# Side-chain replacements in a minibinder against Cmr5

The target is the CRISPR type III-B/RAMP module-associated protein Cmr5.

Target sequence: MLRSLEQERAKYAWECIQEVKEEGEELQKNYNSYVKKAPTLIQTNGLPNALAFYYNRRKREKAYELLYKHIADWNQVKRIRGDKEFLLWIVEDASSMDVFQVTGEVIALLNWMKRFAEAELKGEET

Starting binder sequence: MKKEEFLKILKEERDISKAIIYATIFVAENRLSEKQYNQVDEIQALHKEPIKASEVLDELVKTL

Predicted starting complex, target first:
Amino acid sequence: MLRSLEQERAKYAWECIQEVKEEGEELQKNYNSYVKKAPTLIQTNGLPNALAFYYNRRKREKAYELLYKHIADWNQVKRIRGDKEFLLWIVEDASSMDVFQVTGEVIALLNWMKRFAEAELKGEET
Amino acid sequence: MKKEEFLKILKEERDISKAIIYATIFVAENRLSEKQYNQVDEIQALHKEPIKASEVLDELVKTL
């Protein structure tokens, strides 16, 4: 049975969150906080700047590395981008329309990831 | 990306947003110092203030 795009988005988001759930509580809390803020960061600063922010921090915090990886590995992003490294593709190849389309795919994915992260991951105390 | 290639790109690049992304990639690929990672953070925060971003980028280049 073929899945809708929304079902594929949710399935991938779930898998991403389950990967994070294998990590320690501090990483889970950090990823949960970062994914919650990600749509706003993208909307206010643009996708290229948001990705650069995560990329600069990925070797210092695994939570940022996982978030960048999950966004970059999303099939609807790779369908548009291809196999090139995401930031490099943005500066060398992407048209304005390409960035617009990819941004929409990323935000739609992040909305599912936020919902699953809130449900599944350790977070800040309520 | 090698230092000389990065410096050539920065001389030719007129778009500060692209320059910031190239600097991000260069620092990360070469696993430079914590100071240089922090300079990239500062430059990224200034993406809407191109003159100030360019000044901090120039300071980063001096450390290479």
């Amino acid at each position: 049975m073929l899945r809708s795009l929304e079902q594929e988005r949710a399935k991938y988001a779930w898998e991403c969150i389950q990967e994070v759930k294998e990590e320690g509580e501090e990483l889970q809390k950090n990823y949960n906080s970062y994914v919650k803020k990600a749509p706003t960061l993208i909307q206010t600063n643009g996708l290229p700047n948001a990705l650069a922010f995560y990329y600069n921090r990925r070797k210092r915090e695994k939570a940022y590395e996982l978030l960048y990886k999950h966004i970059a590995d999303w099939n609807q992003v790779k369908r548009i981008r291809g196999d090139k490294e995401f930031l490099l593709w943005i500066v060398e190849d992407a048209s304005s329309m390409d960035v617009f389309q990819v941004t929409g795919e990323v935000i739609a994915l992040l909305n599912w990831m936020k919902r699953f992260a809130e449900a599944e991951l350790k977070g800040e105390e309520t | 990306m090698k230092k000389e290639e990065f410096l050539k790109i920065l001389k030719e690049e007129r778009d500060i947003s692209k320059a910031i992304i190239y600097a991000t990639i260069f620092v990360a690929e070469n696993r430079l110092s914590e100071k240089q990672y922090n300079q990239v953070d500062e430059i990224q925060a200034l993406h809407k203030e191109p003159i100030k971003a360019s000044e901090v980028l120039d300071e980063l280049v001096k450390t290479l």

Every structure and effect described here is computed, and none comes from measurement.

## Y22->I and E34->Q

The mutant carrying Y22->I and E34->Q is predicted to bind far worse than its parent, the starting design. In the parent, Y22 on helix 2 rests against target V91, and E34 on helix 3 forms a salt bridge with target R60. Glutamine lacks the charge for that bridge, but the mutant cannot be placed reliably on the target, and either replacement could be responsible.

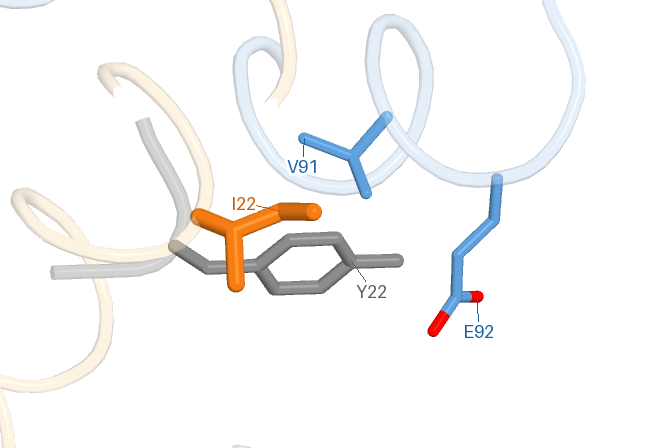
Y22->I near target V91 and E92, with the old side chain gray, the new one orange and target residues blue. Only one of the repeated predictions is pictured each time, with dashes for its possible hydrogen bonds; the discussion ignores those that don't recur across predictions.

## A28->R and E29->D

Together, A28->R and E29->D are predicted to be strongly deleterious. On binder helix 2, A28 lies against target Y55, while E29 has no consistent partner. Arginine may be too long for the space that a methyl group occupied, although the mutant's position is too uncertain to confirm this.

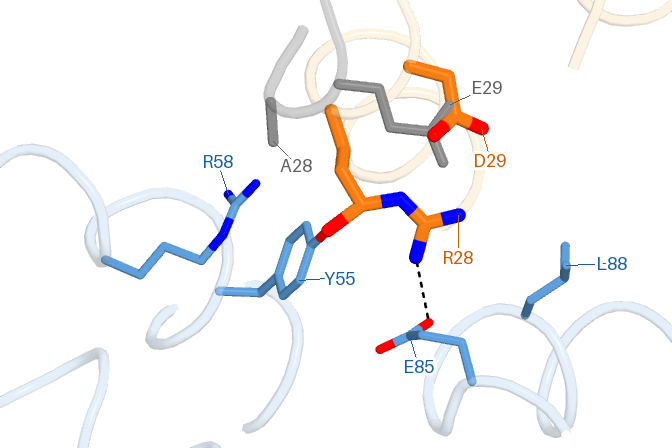
A28->R and E29->D, with target Y55, R58, E85 and L88.

## V40->H and H47->A

With V40->H and H47->A, predicted binding is greatly reduced. The parent's V40, on helix 3, touches target N56, and its loop residue H47 hydrogen-bonds to target N45 and N49. No dependable complex emerges. Alanine cannot make those side-chain bonds, and a histidine ring at position 40 may crowd the interface.

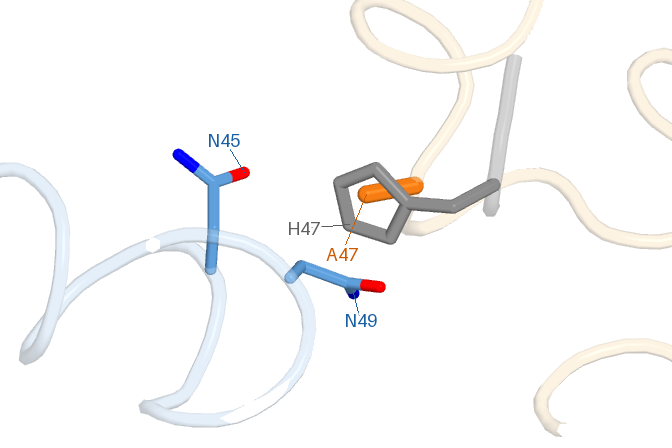
H47->A, with target N45 and N49.

## Y22->R, Y37->H and Q39->M

The combination of Y22->R, Y37->H and Q39->M is predicted to be roughly neutral. Binder R22 keeps the tyrosine's contact with target V91 and adds a hydrogen bond to its backbone. On binder helix 3, H37 retains a backbone hydrogen bond to target N56 and adds a side-chain bond, but gives up the tyrosine's packing against target R60. Position 39 has no lasting contact either way. Gains and losses may cancel, and the starting design remains the parent.

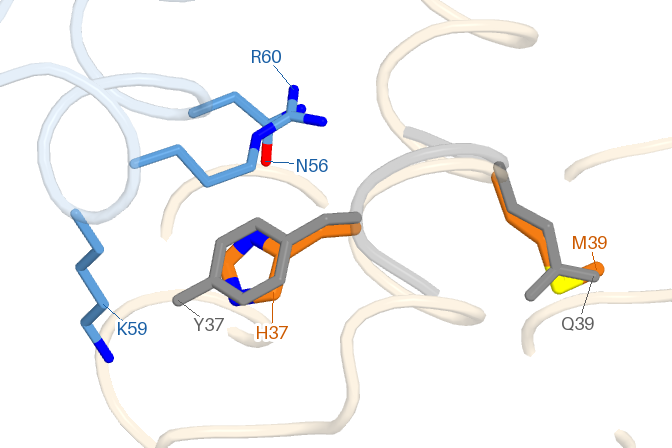
Y37->H and Q39->M, with target N56, K59 and R60.

## I25->M and N38->Y

Introducing I25->M and N38->Y is predicted to weaken binding. Binder I25, on helix 2, meets the hydrophobic target residues L87 and L88, whereas binder N38 only grazes target R60. Flexible methionine may fit the leucines less snugly than branched isoleucine, but the mutant's contacts are unresolved and the added tyrosine could also matter.

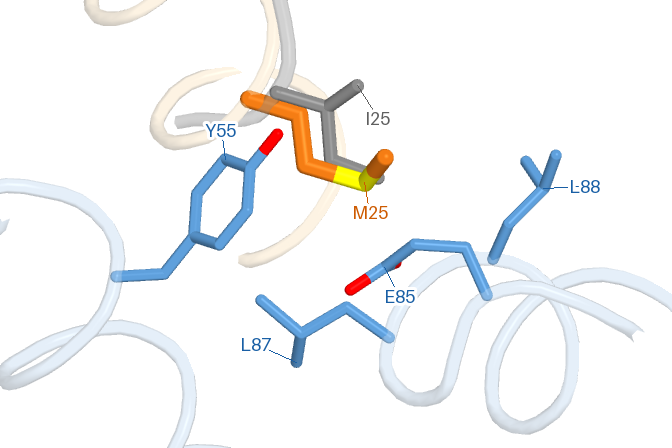
I25->M, with target Y55, E85, L87 and L88.

## I21->K and R31->T

The pair I21->K and R31->T is predicted to be highly deleterious. I21, on binder helix 2, sits in a nonpolar patch formed by target P48, L87 and V91. Binder R31, in a loop, lies near the similarly charged target K59. Burying a lysine plausibly costs more than removing that repulsion gains, though the mutant has no trustworthy placement.

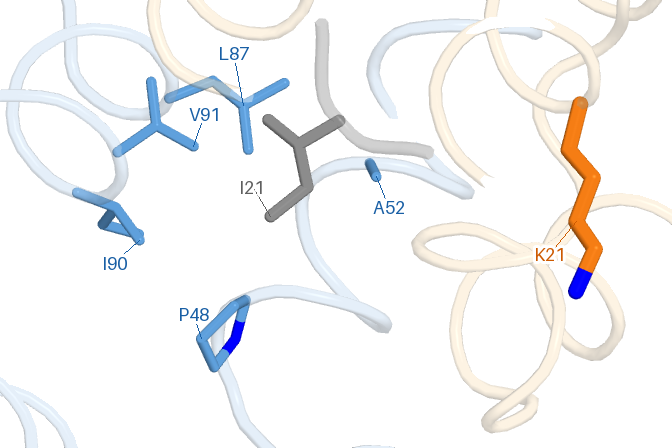
I21->K superimposed on the parent's pose, with target P48, A52, L87, I90 and V91.

## T24->R, E29->G and K48->P

After T24->R, E29->G and K48->P, predicted binding is sharply reduced. The parent's T24, on helix 2, fits among target A52, Y55 and N56, and its loop residue K48 bonds to the backbone of target T44. The new complex is ill defined. Arginine may overfill the site, glycine may loosen the helix, and proline cannot donate a hydrogen bond.

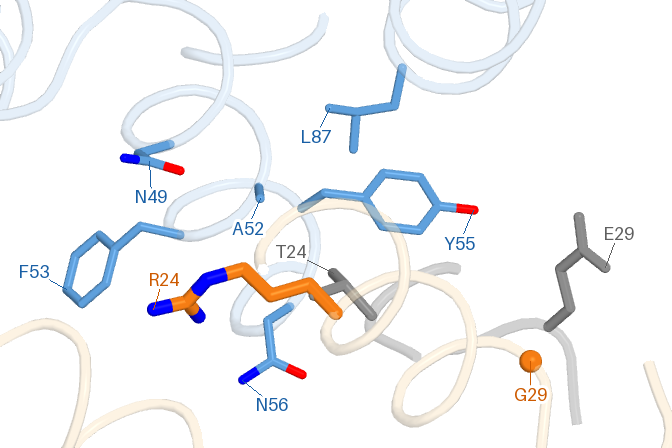
T24->R and E29->G, with target N49, A52, F53, Y55, N56 and L87.

## I21->M, Y37->H and D41->E

A mutant with I21->M, Y37->H and D41->E is predicted to bind worse. D41, on binder helix 3, hydrogen-bonds to target N56 and forms salt bridges with target R57 and R60. Glutamate keeps the charge, just as methionine keeps position 21 nonpolar. Since H37 appeared in a neutral mutant, altered shape at 21 or 41 is the likelier cause, but the new contacts cannot be established.

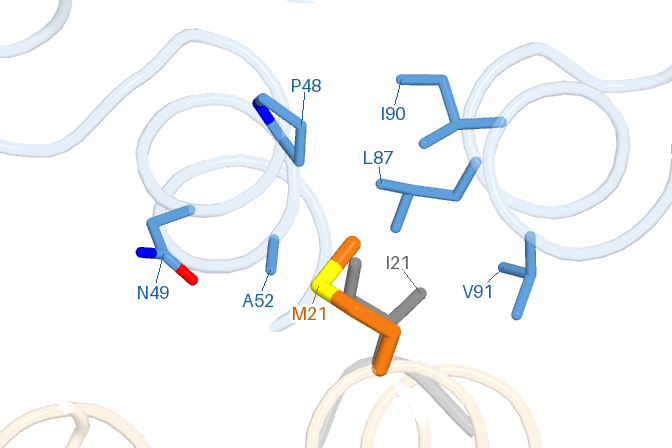
I21->M, with target P48, N49, A52, L87, I90 and V91.

## E29->L, V40->A and K48->R

Combining E29->L, V40->A and K48->R is predicted to weaken binding greatly. Alanine offers target N56 less surface than valine does, arginine alters the group that bonded to target T44, and leucine removes a charge from binder helix 2. Without a credible bound arrangement, these effects cannot be separated.

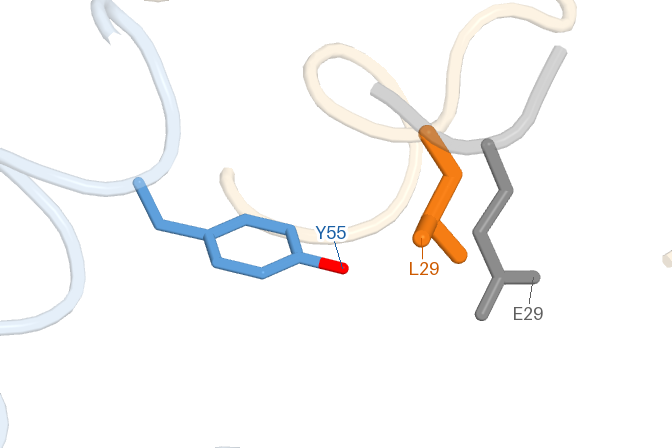
E29->L superimposed on the parent's pose, with target Y55.

## A28->V, Y37->H and Q39->M

The replacements A28->V, Y37->H and Q39->M are predicted to be beneficial. Binder V28 still meets target Y55, now with a larger nonpolar side chain. Binder H37 keeps the backbone bond to target N56, and M39 has no stable partner. Target R60 loses both its packing with binder position 37 and its salt bridge to binder E34.

The earlier neutral mutant also carried H37 and M39, which suggests that valine helps by fitting the aromatic ring better. That mutant included R22, however, so the comparison is imperfect. All three replacements pass into the new parent.

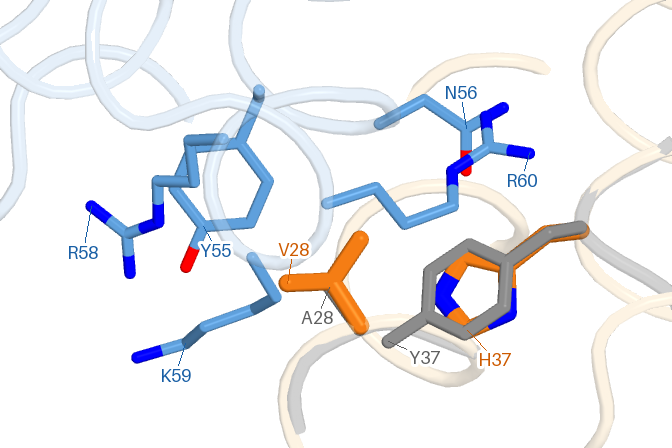
A28->V and Y37->H, with target Y55, N56, R58, K59 and R60.

## Y22->V and Q44->G

With Y22->V and Q44->G, the mutant is predicted to bind worse than this new parent. Binder V22 still touches target V91. Q44, on binder helix 3, lay against target A52 and bonded to its backbone; glycine instead uses its own backbone to bond to target N49.

Binder H37 and D41 gain some packing, but binder T24 parts from target Y55, I25 from target L88, and D41 loses its bridge to target R60. The pattern suggests a shift in how the binder sits, and the parent is retained.

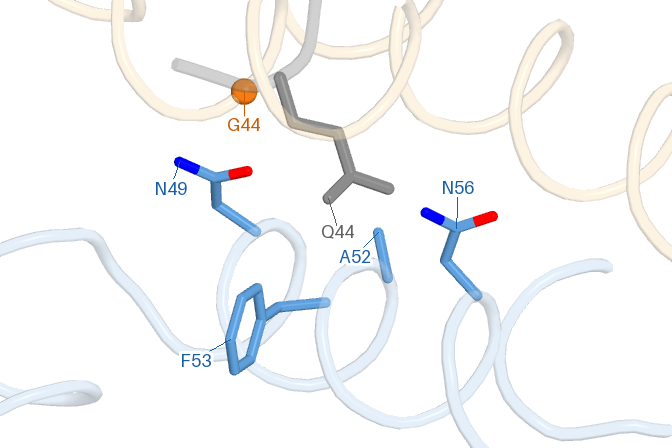
Q44->G, with target N49, A52, F53 and N56.

## I21->L and T24->S

For I21->L with T24->S, predicted binding is much reduced. Leucine moves the branch point of the side chain facing target P48, L87 and V91, while serine removes a methyl group beside target A52, Y55 and N56. The mutant finds no well-defined position, suggesting that exact shape matters at one or both sites.

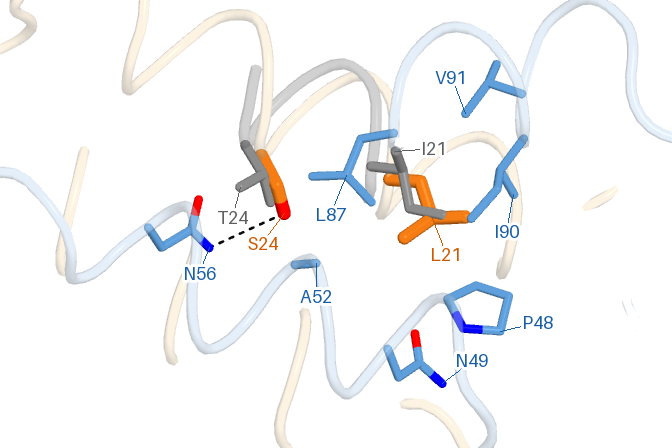
I21->L and T24->S, with target P48, N49, A52, N56, L87, I90 and V91.

## H37->Y and D41->N

Pairing H37->Y with D41->N is predicted to be severely deleterious. The first restores the starting tyrosine, which also made a backbone bond to target N56. The second removes the negative charge facing target R57 and R60. That loss is the more plausible cause, although it is not isolated and the mutant's contacts are uncertain.

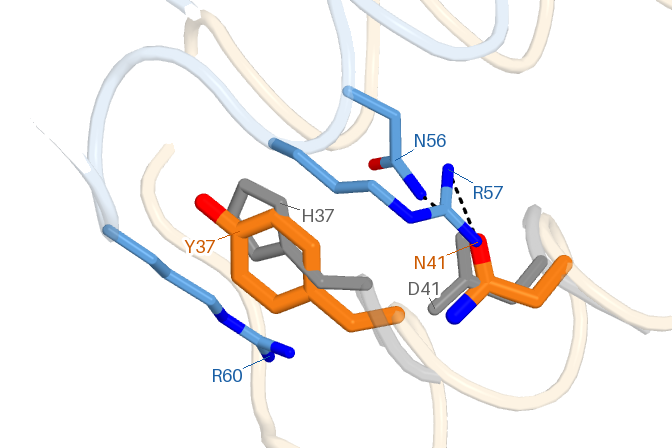
D41->N and H37->Y, with target N56, R57 and R60.

## V28->F, H37->Q and H47->Y

The mutant bearing V28->F, H37->Q and H47->Y is predicted to bind much worse. In the parent, these positions meet target Y55, target N56, and target N45 and N49, respectively. Two larger aromatic groups may obstruct close approach, but no reliable complex is available to show this.

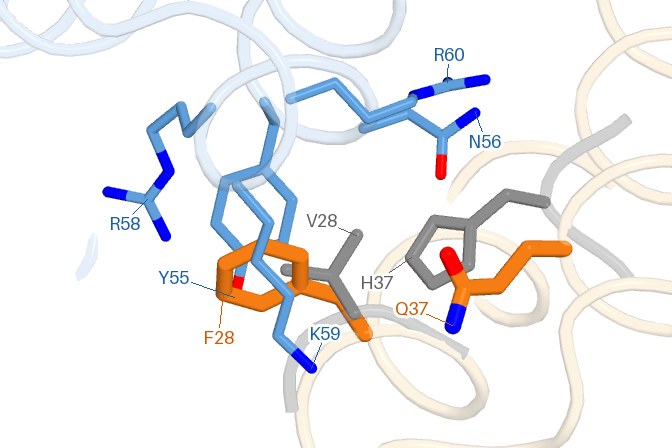
V28->F and H37->Q, with target Y55, N56, R58, K59 and R60.

## T24->H and V40->S

Making T24->H and V40->S is predicted to weaken binding drastically. Both parental side chains touch target N56, one from each of helices 2 and 3. A ring at 24 may be too bulky and serine at 40 too small, though the mutant's orientation remains unsettled.

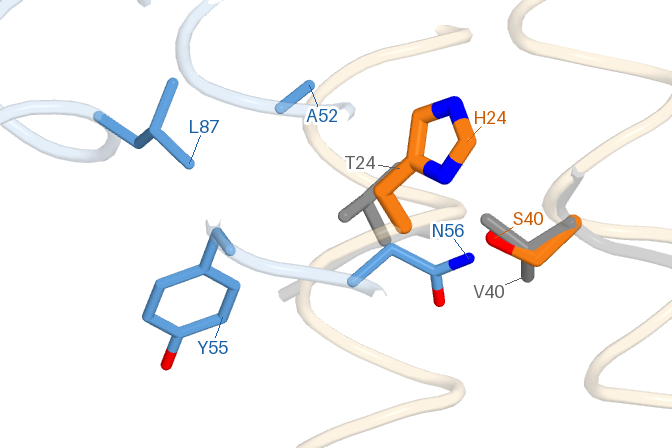
T24->H and V40->S, with target A52, Y55, N56 and L87.

## V40->L and K48->R

V40->L and K48->R are together predicted to be strongly deleterious. Yet binder L40 maintains contact with target N56, binder R48 bonds to the backbone of target T44 where lysine only brushed that residue, and binder H37 gains hydrogen bonding to target N56. The contacts do not explain the result, and neither replacement is kept.

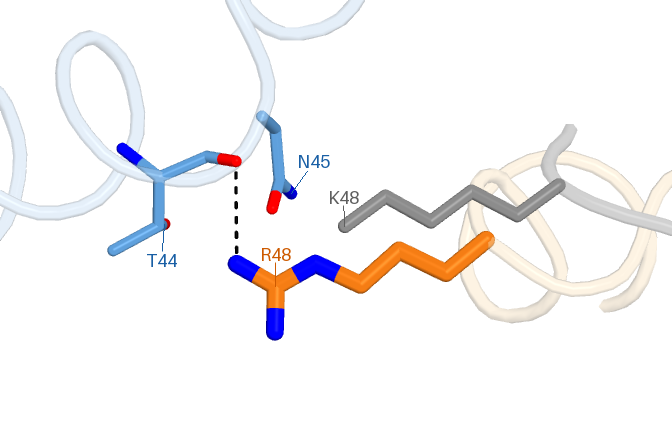
K48->R, with target T44 and N45.

## K18->Y and D41->R

Under K18->Y and D41->R, predicted binding is greatly reduced. K18, on binder helix 2, lies against target V91 in the parent. Reversing the charge at binder position 41 would turn attraction to target R57 and R60 into repulsion. This is a likely cause, but the mutant cannot be positioned with confidence, and the tyrosine may contribute.

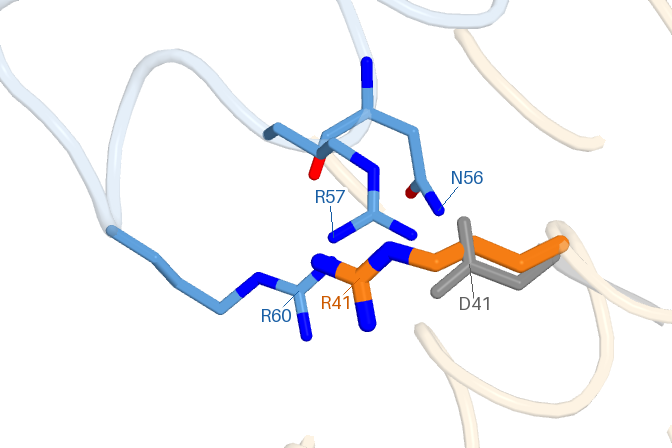
D41->R superimposed on the parent's pose, with target N56, R57 and R60.

## I43->A and T63->S

Introducing I43->A and T63->S is predicted to strengthen binding. Neither position, on binder helices 3 and 4 respectively, holds a persistent target contact before or after, and binder D41 loses its salt bridge to target R60. The contacts leave the gain unexplained, though a change in the binder's internal packing is possible. This mutant becomes the parent.

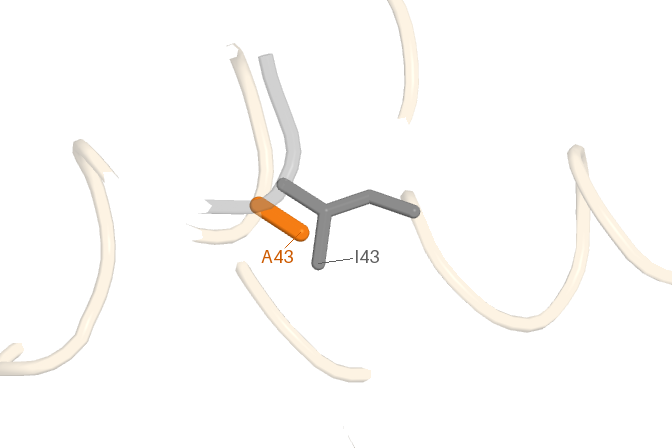
I43->A, with no target residue near enough to be drawn.

## Y22->R and Q44->R

With Y22->R and Q44->R, predicted binding is improved. Binder R22 again preserves contact with target V91 while bonding to its backbone, a role suited to arginine's long stem and polar tip. Binder R44 exchanges glutamine's interactions with target A52 for packing against target N49 and F53, despite the nearby positive charge of target R57.

Meanwhile, binder T24 loses contact with target A52 and Y55, and binder V40 with target N56. The new interactions may outweigh these costs, but neither arginine can be credited alone. Both are kept.

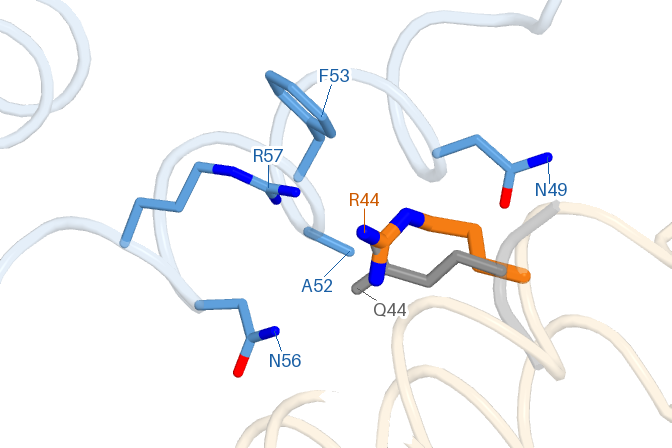
Q44->R, with target N49, A52, F53, N56 and R57.

## The final design and what Cmr5 favors

The best design carries Y22->R, A28->V, Y37->H, Q39->M, I43->A, Q44->R and T63->S. Its interface is modelled with confidence, and it is predicted to bind far better than the starting design.

Final binder sequence: MKKEEFLKILKEERDISKAIIRATIFVVENRLSEKQHNMVDEARALHKEPIKASEVLDELVKSL

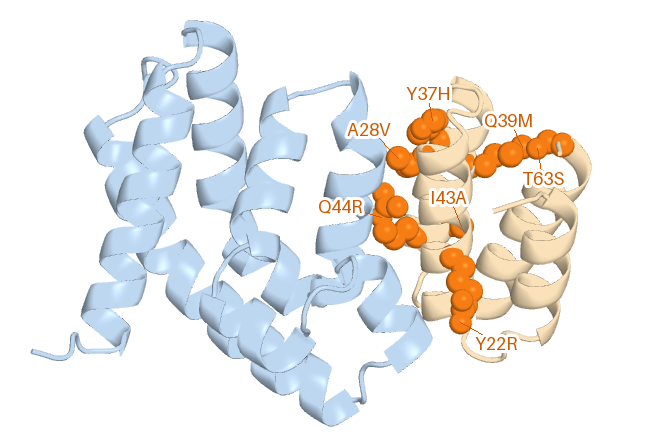
The final complex, with the target pale blue, the binder pale orange and side chains that differ from the start as orange spheres.

On binder helix 2, the predictions favor closely fitted nonpolar groups: I21 against target P48, L87 and V91, I25 against target L87 and L88, and V28 against target Y55, N56 and K59. Long side chains at binder K18 and R22 cover target V91, with R22 also bonding to its backbone. Binder E29 hydrogen-bonds to target Y55 in the final complex.

Around target N56, they favor a compact threonine at binder position 24 and hydrogen bonds from binder H37 and D41. The short, acidic D41 also pairs with target R57, while binder R44 reaches across target N49 and F53. Binder V40, H47 and K48 lack steady contacts in the final complex, but every mutant that altered them is predicted to bind far worse.

The predictions argue against reshaping I21 or I25, placing bulky groups at 24 or 28, putting glycine at 44, and changing the length or charge of D41. Because every mutant combined replacements, each of these preferences remains an inference.